Designing a minibinder for a PPOX class F420-dependent oxidoreductase

The target, from an unclassified Streptomyces and possibly one domain of the protein, is: MALSESARALFDGKNFATVATLQPDGSPQLSVVWVTLDGDDVVFSTKEGRRKHLNLVKDPRITLLAMPADNPYAYVEIRGTATMATEGGDELINALSDKYTGGPYSGDQPGDVRLVVRVTADRIVEHG

The starting binder, a helical protein of 93 residues, is: SGMDPEREELKKLAAEMLENAQKDEEKRPLYAAAFQFAVAVLRILPRSPKFGKEMERGAKMLRSLAEAFRKSKGGSDSEFEKAFEKYLMKDMT

A model of the two together, with the target as the first chain:
């Protein structure tokens, strides 16, 4: 599903996104993430074992919400499906760290496994 | 409707964050982020008794952010940012 120009600007910029994943009991778990784009897909990083990873293994439905900091009346909500891969995981967290902080990521421990989470949009709601 | 008291409280807190974003240009980015979180909770959480516990947790988190801001003074951005990080962004990376 194609992103509008304004939605692309939100996810290409240094805005945060709120992510909702589904826990085993069906309740959502919310967290805030760094994001980027690959084509029309929104991409973010996580590690194996994180709550959002465990949730997405069981149920790949995911919702993202992003808003520009200077206009609280504008937003993009993506309801989508997540796929996850280890390939490119270390590259992604470092690319995200460079985007948001200007330097490489140094917060991982030996043995940590980085995942690329790719969100394909099933429904997009925009207001702006 | 306001059948879920946690949902109604979260709506009230979201309205406070939005009002503050409109009034306080210096702290607008922080209030906008808190409002974004509240909107995400309200739009994503289903309206059923099964999810009432998660709505309560979201309201408590946002209430904590609002309290941190109200108690802030000249160094308020640091305290509010610490609370924002503690409650919303602990799994960001």
């Amino acid at each position: 599903m194609a992103l509008s120009e304004s939605a692309r600007a939100l996810f290409d910029g240094k805005n945060f996104a709120t992510v909702a994943t589904l826990q085993p009991d069906g309740s959502p778990q919310l967290s805030v993430v760094w994001v980027t784009l690959d084509g029309d897909d929104v991409v973010f990083s996580t590690k194996e074992g994180r709550r959002k990873h465990l949730n997405l293994v069981k149920d790949p439905r995911i919702t993202l919400l992003a808003m520009p900091a200077d206009n609280p009346y504008a937003y993009v909500e993506i309801r989508g499906t997540a796929t996850m891969a280890t390939e490119g995981g270390d590259e992604l967290i470092n690319a995200l760290s460079d985007k948001y902080t200007g330097g490489p990521y140094s917060g991982d421990q030996p043995g940590d496994v980085r995942l690329v989470v790719r969100v394909t949009a099933d429904r997009i709601v925009e207001h702006g | 409707s306001g059948m879920d008291p946690e949902r109604e409280e979260l709506k009230k807190l979201a309205a406070e964050m939005l009002e503050n974003a409109q009034k306080d240009e210096e702290k607008r980015p922080l209030y906008a982020a808190a409002f974004q979180f509240a909107v995400a909770v309200l739009r994503i959480l289903p309206r059923s008794p099964k999810f009432g516990k998660e709505m309560e947790r979201g309201a408590k988190m946002l209430r904590s952010l609002a309290e941190a801001f109200r108690k802030s003074k000249g160094g308020s951005d640091s305290e509010f940012e610490k609370a924002f990080e503690k409650y919303l962004m602990k799994d960001m990376t």

The site lies mostly on the target's strands, where nonpolar side chains such as Phe16, Leu30, Val32, Leu65 and Met67 are bordered by loops and by polar and charged residues. All structures and binding effects here, however plausible, are computed and have not been measured.

Each variant changes the binder and is compared with the parent sequence, meaning the best design up to that point. The starting binder has no reliably modelled position on the target, so its residues begin with no assignable contacts.

1. M89Y replaces a flexible methionine in the binder's fourth helix with an aromatic ring bearing a hydroxyl. What does this do to binding? Prediction: the variant is expected to bind about as well as the parent sequence, which stays in place. Tyr89 has no dependable contacts either, and the binder's placement remains uncertain.

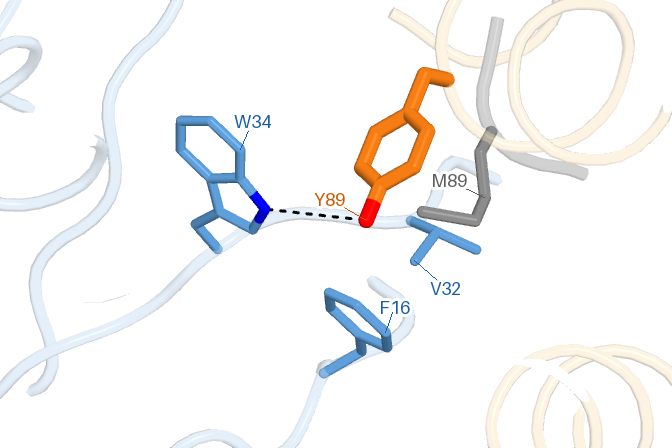
M89Y near target Phe16, Val32 and Trp34, with the old side chain in gray, the new one in orange and target residues in blue. Dashes in these pictures mark polar contacts in a single prediction; a bond that most other predictions lack is treated as absent in the text.

2. R28E turns a positive charge in the second helix into a negative one. How does the reversal fare? Prediction: it is predicted to weaken binding and is dropped. The complex is still poorly defined, so no particular lost bond or charge clash can be blamed.

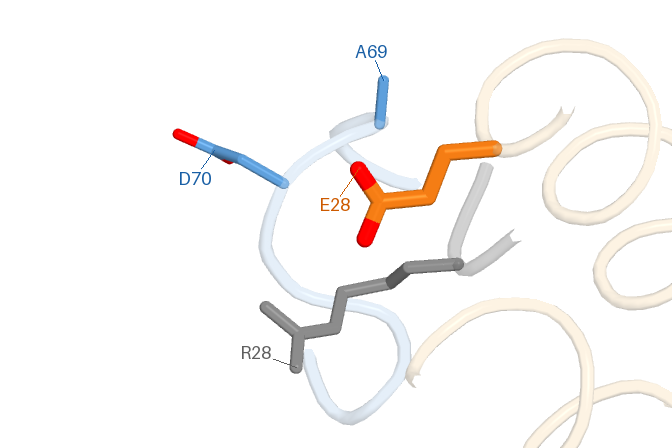
R28E with target Ala69 and Asp70.

3. L18D + F35W puts an acid in place of a leucine in the first helix and enlarges a ring in the second. What follows? Prediction: this is a poorer predicted binder, and neither change is kept. Aspartate generally suits helices less well than leucine, and tryptophan needs more room than phenylalanine, but without a settled complex either explanation is a guess.

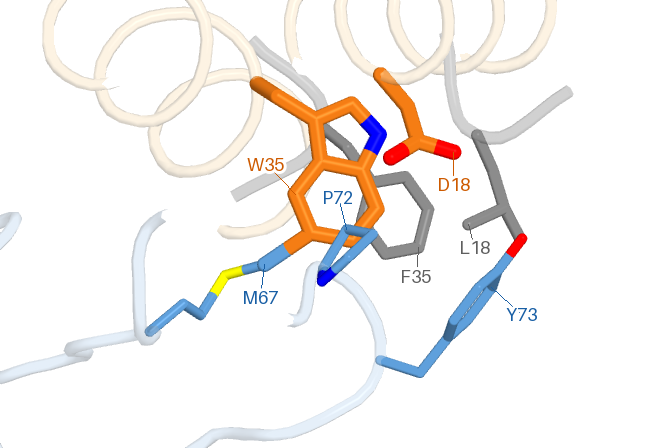
L18D + F35W beside target Met67, Pro72 and Tyr73.

4. F37Y + L88E adds a hydroxyl to a ring in the second helix and a charge to a nonpolar position in the fourth. How does the more polar binder compare? Prediction: it is predicted to bind worse and is set aside. Burying polar groups without partners is costly, which might apply here, though no reliable contacts show it and the changes cannot be separated.

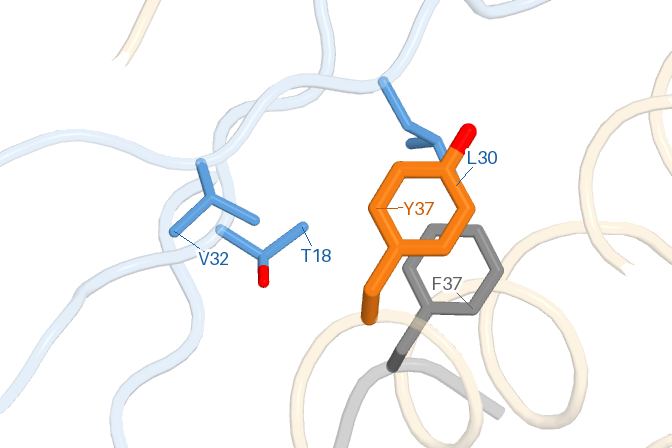
F37Y with target Thr18, Leu30 and Val32.

5. R43M removes a positive charge from the second helix while keeping a long, flexible side chain. Does the charge matter? Prediction: computed binding is essentially unchanged, and the parent sequence stands. The binder still has no clear placement, and the charge seems to count for little at this stage.

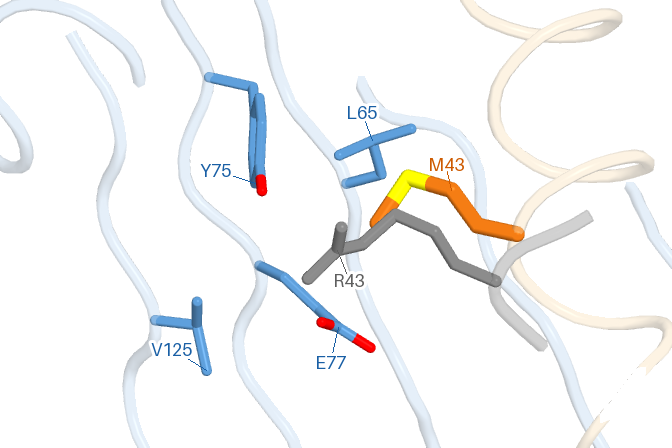
R43M among target Leu65, Tyr75, Glu77 and Val125.

6. E54R exchanges an acid in the third helix for a longer, basic residue. What is the effect? Prediction: the change is predicted to impair binding, so Glu54 stays. Neither residue has trustworthy contacts that would explain the difference.

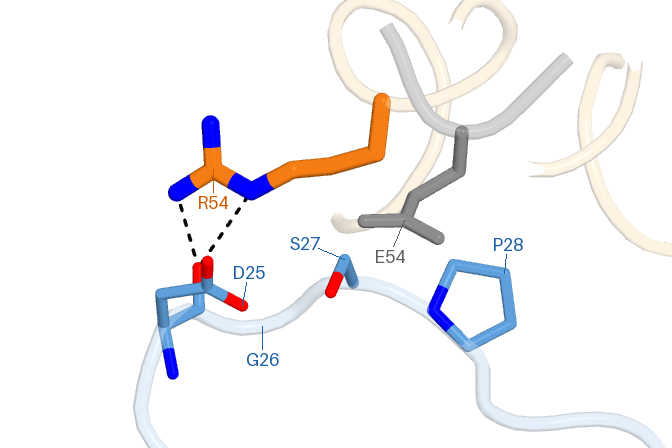
E54R near target Asp25, Gly26, Ser27 and Pro28, with the old binder overlaid on the new pose.

7. T93I trades the hydroxyl of the binder's C-terminal residue for more hydrocarbon. How does binding respond? Prediction: predicted binding stays about level, and the change is not adopted. A more hydrophobic tail is apparently not enough to fix the binder on the target.

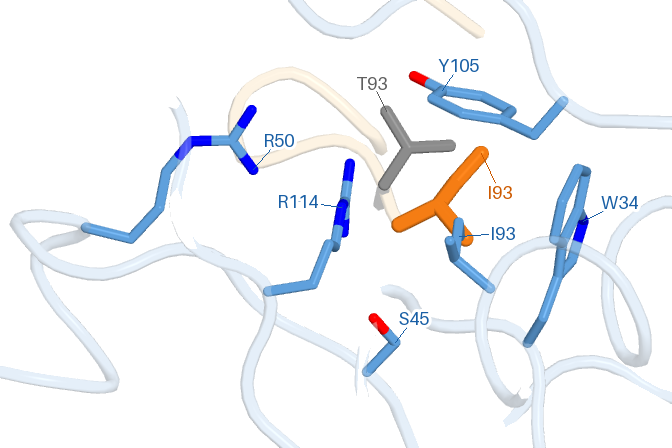
T93I with target Trp34, Arg50, Tyr105 and Arg114.

8. A40I replaces a small methyl group in the second helix with a bulky, branched side chain. What does the added volume do? Prediction: the variant is predicted to bind worse and is discarded. The position may have little spare room, although the complex is too uncertain to show a clash.

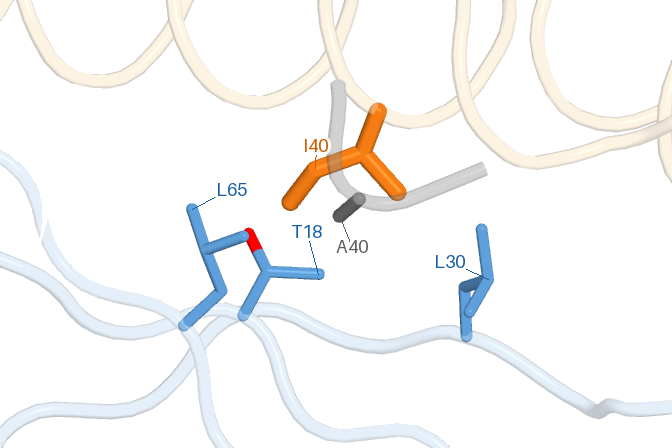
A40I beside target Thr18, Leu30 and Leu65.

9. R28W + M92I swaps a charge for a large ring in the second helix and a flexible chain for a branched one in the fourth. How does the pair do? Prediction: it is predicted to weaken binding, and the parent sequence is retained. No dependable arrangement emerges, leaving it unclear which change is responsible.

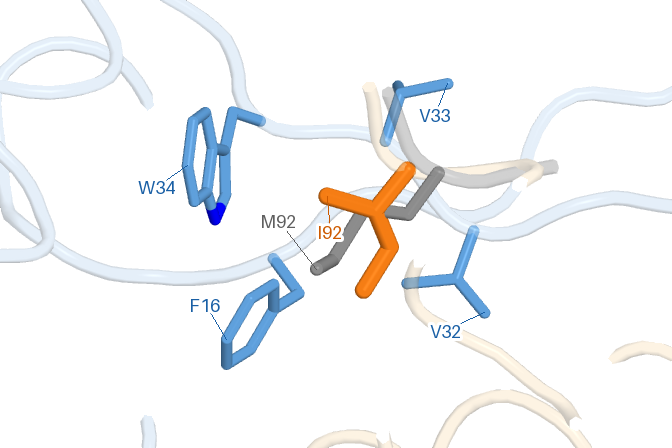
M92I with target Phe16, Val32, Val33 and Trp34.

10. R43H puts a shorter, mostly neutral ring in place of the second helix's Arg43. Where does that leave binding? Prediction: the modelled binding is much the same, so arginine remains. His43 makes no lasting contact with the target. Together with R43M, this suggests a fairly tolerant position.

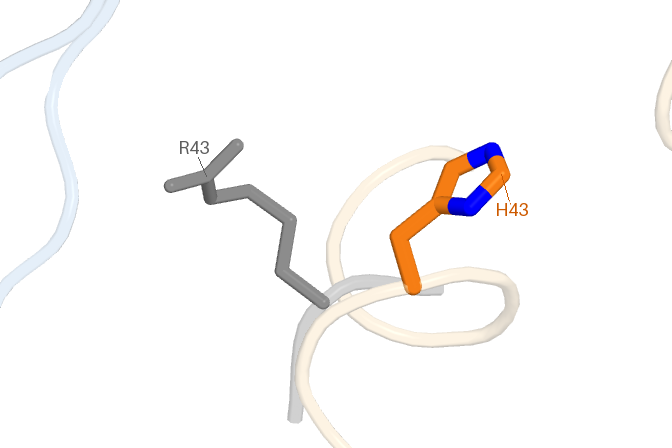
R43H with the old binder overlaid on the new pose and no target residue near enough to draw.

11. A40Q tries a longer, polar side chain at Ala40 in the second helix. How does it compare with alanine? Prediction: the result is a poorer predicted binder and is not kept. Its placement is again unresolved. Since both polar glutamine and nonpolar isoleucine lose here, size is a more likely problem than polarity.

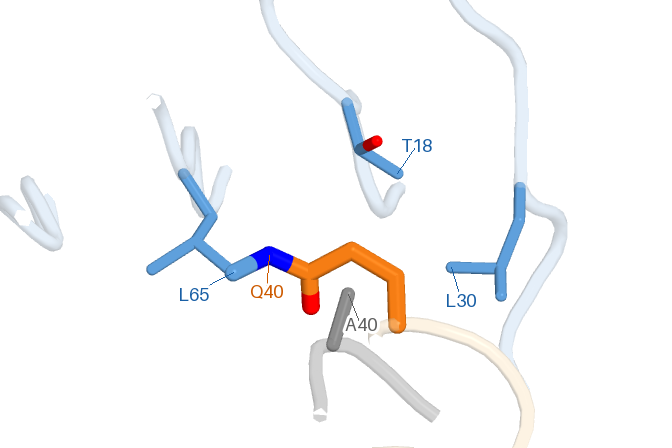
A40Q next to target Thr18, Leu30 and Leu65.

12. F37W + R43F enlarges one ring on the second helix and introduces another. What comes of the extra aromatic surface? Prediction: the pair is predicted to impair binding and is dropped. There are no firm contacts to interpret. The tolerance seen at position 43 casts some suspicion on Trp37, but neither change is tested alone.

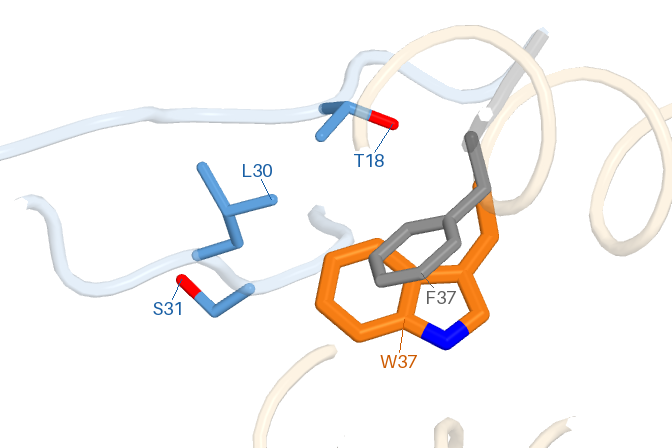
F37W with target Thr18, Leu30 and Ser31.

13. Q36N keeps an amide in the second helix but shortens its side chain by one methylene. Gln36 has no assignable partner. What does the shortening do? Prediction: the variant is predicted to bind better and becomes the parent sequence. The binder now has a defined position, with Asn36 hydrogen bonding to the backbone of target Phe16 and Leu65 and resting against Met67. The shorter, less flexible side chain probably holds its amide at the right distance from these strands, letting the helix lie close.

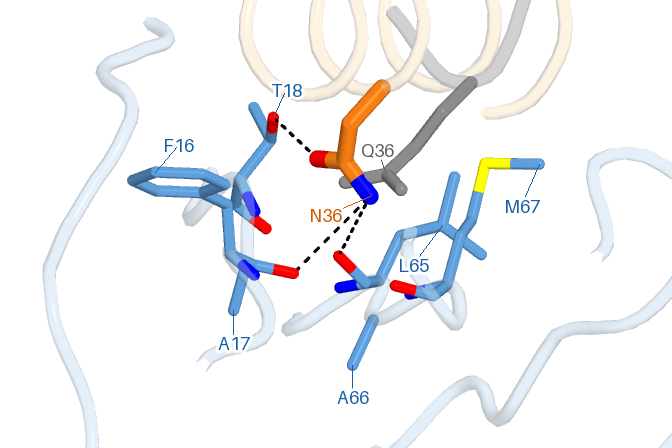
Q36N among target Phe16, Ala17, Thr18, Leu65, Ala66 and Met67.

14. F37M + K90F changes the second and fourth helices. Phe37 lies against target Leu30 and Val32, while the backbone of Lys90 hydrogen bonds to target Arg50. What happens when one ring is removed and another added? Prediction: the variant is predicted to bind far worse and is rejected. The binder loses its defined position. Methionine may cover the nonpolar patch less well than a rigid ring, or Phe90 may disturb the end of the fourth helix; both could contribute.

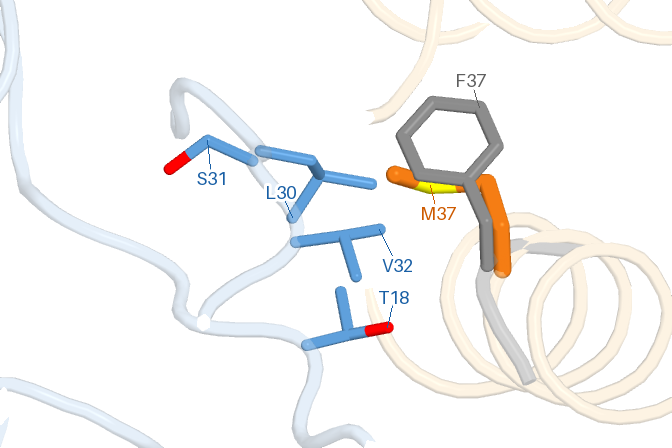
F37M beside target Thr18, Leu30, Ser31 and Val32.

15. T93V replaces the terminal threonine's hydroxyl with a methyl. Thr93 touches target Trp34 and Tyr105, hydrogen bonds to Tyr105, and bonds through its backbone to Arg114. How much does the hydroxyl matter? Prediction: there is little difference in predicted binding, and Thr93 stays. Val93 loses the Tyr105 hydrogen bond but keeps the other contacts and adds a backbone bond to target Arg50. Nearby, binder Asp91 leaves target Ser31, and binder Met92 loses its backbone bond to target Val32. As with T93I, the hydroxyl appears dispensable, perhaps because packing and backbone bonds do most of the work.

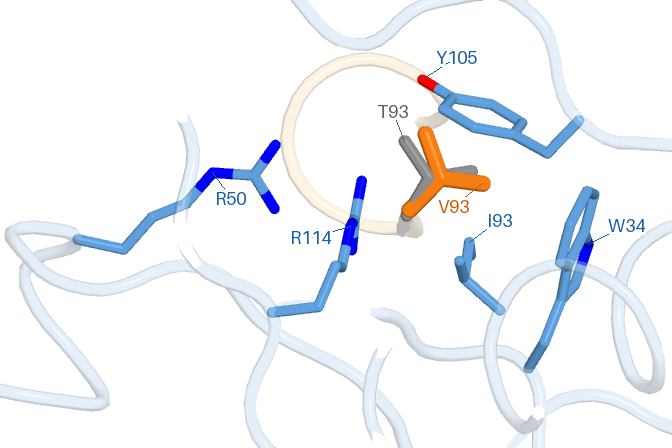
T93V with target Trp34, Arg50, Ile93, Tyr105 and Arg114.

16. N36Q + K50R lengthens the amide again and exchanges one basic loop residue for another. Asn36 bonds to the backbone of target Phe16 and Leu65 and touches Met67; Lys50 bonds to the backbone of target Asp25 and lies against Asp25 and Ser27. How do these conservative changes fare? Prediction: they are predicted to weaken binding, and neither is kept. The placement becomes uncertain again. Given variant 13, the return to glutamine is the likely cause, while the effect of K50R alone is unknown.

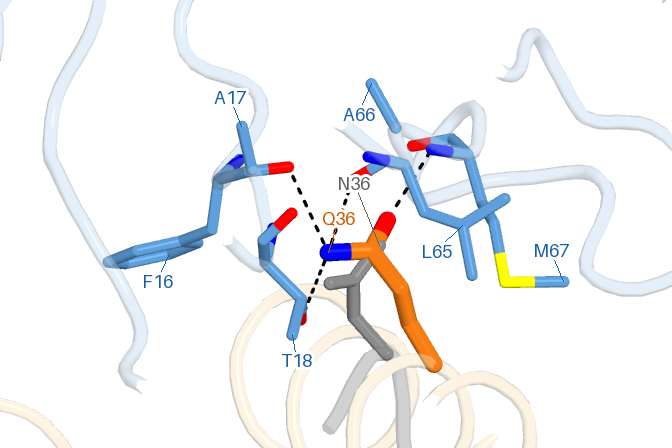
N36Q near target Phe16, Ala17, Thr18, Leu65, Ala66 and Met67.

17. L88F puts an aromatic ring in the fourth helix, where Leu88 only grazes target Val32. What does the larger side chain do? Prediction: the change is predicted to strengthen binding greatly, and this variant becomes the parent sequence. Phe88 sits firmly against Val32. Elsewhere, binder Asp91 gains a salt bridge to target Lys52, and binder Glu54 meets target Pro28. The ring probably fills space that leucine leaves open, seating the helix more securely.

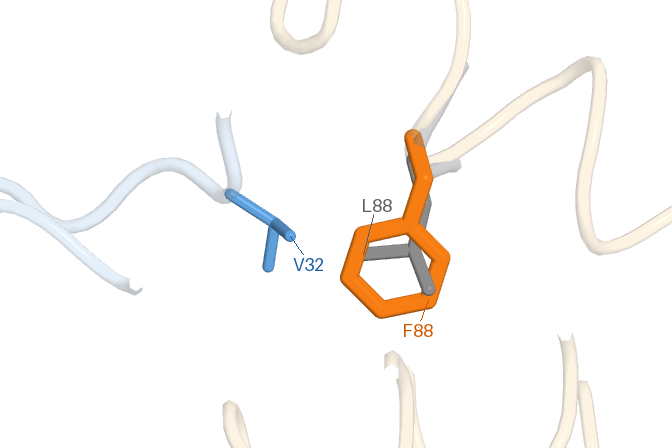
L88F with target Val32.

18. A21S + L45S places serines in the first and second helices. Ala21 just brushes target Ala69, and Leu45 lies against target Pro28 and Leu30. What is the result? Prediction: this is a much poorer predicted binder, and the parent sequence holds. Neither serine keeps a stable target contact. The interface shifts: binder Glu54 moves from target Pro28 to Leu30, while binder Phe51 meets Pro28 and binder Lys50 rests on target Asp25. Losing leucine's nonpolar packing seems the larger cost, though the changes are not tested separately.

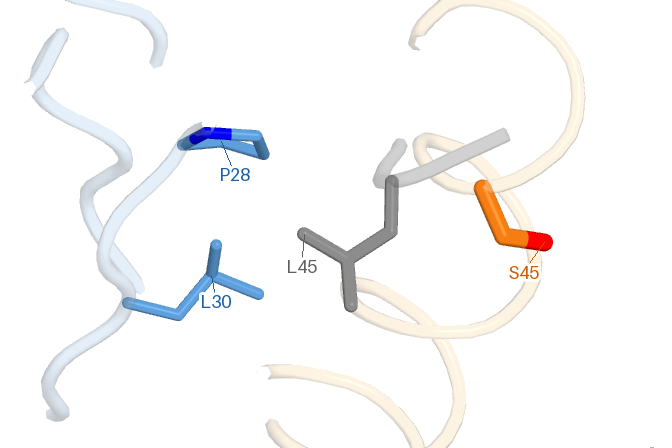
L45S beside target Pro28 and Leu30.

19. L18Q + A32L makes a first-helix position polar and enlarges a nonpolar one in the second helix. Leu18 touches target Pro72, and Ala32 touches target Ala69. How does this combination do? Prediction: it is predicted to improve binding, and both changes are carried forward. Gln18 and Leu32 keep those same partners. Binder Arg28 gains a hydrogen bond to the backbone of target Ala69, Asn36 gains contact with target Ala17, and the backbone of Thr93 bonds to target Arg50. Leucine may fit the loop more fully while glutamine suits a partly exposed edge, but neither can be credited alone.

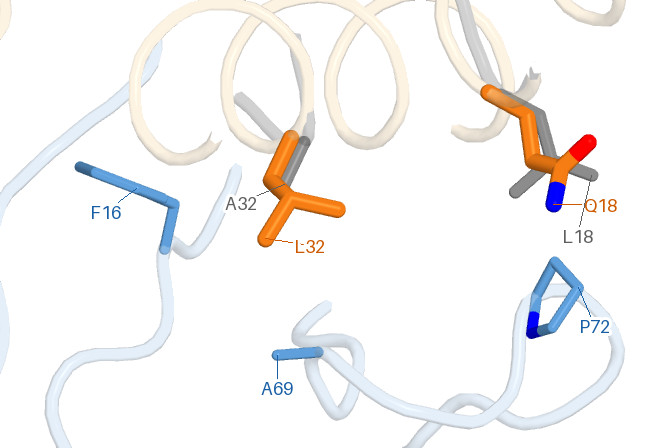
L18Q + A32L with target Phe16, Ala69 and Pro72.

The best design overall carries L18Q + A32L + Q36N + L88F, has a confidently modelled interface and is predicted to bind far better than the start. Its sequence is: SGMDPEREELKKLAAEMQENAQKDEEKRPLYLAAFNFAVAVLRILPRSPKFGKEMERGAKMLRSLAEAFRKSKGGSDSEFEKAFEKYFMKDMT

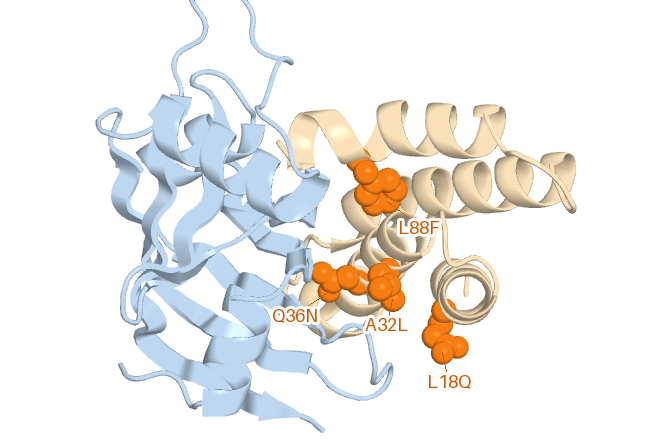
The whole final complex, with the target in pale blue, the binder in pale orange and side chains that differ from the start as orange spheres.

The predictions favor a binder whose second helix lies close along the target's strands. The clearest preferences are a short amide at binder position 36, bonding to the backbone of target Phe16, and an aromatic ring at 88, against target Val32. The favored design also keeps nonpolar Phe37 and Leu45 over the target's Pro28, Leu30 and Val32, and a small Ala40 against target Thr18. Gln18 and Leu32, by the target's Ala69 and Pro72, are supported only as a pair.

At the binder's tail, Met92 pairs its backbone with target Val32 and Trp34, and Asp91 forms a salt bridge with target Lys52. Positions 43, 89 and 93 tolerate the single changes tried, though mostly before the binder has a settled position.

The predictions argue against glutamine at 36, added bulk at 40 and charge reversal at 28 or 54, with the last two warnings resting on uncertain complexes. Replacing Phe37 or Leu45 also looks risky, although that evidence comes only from paired changes.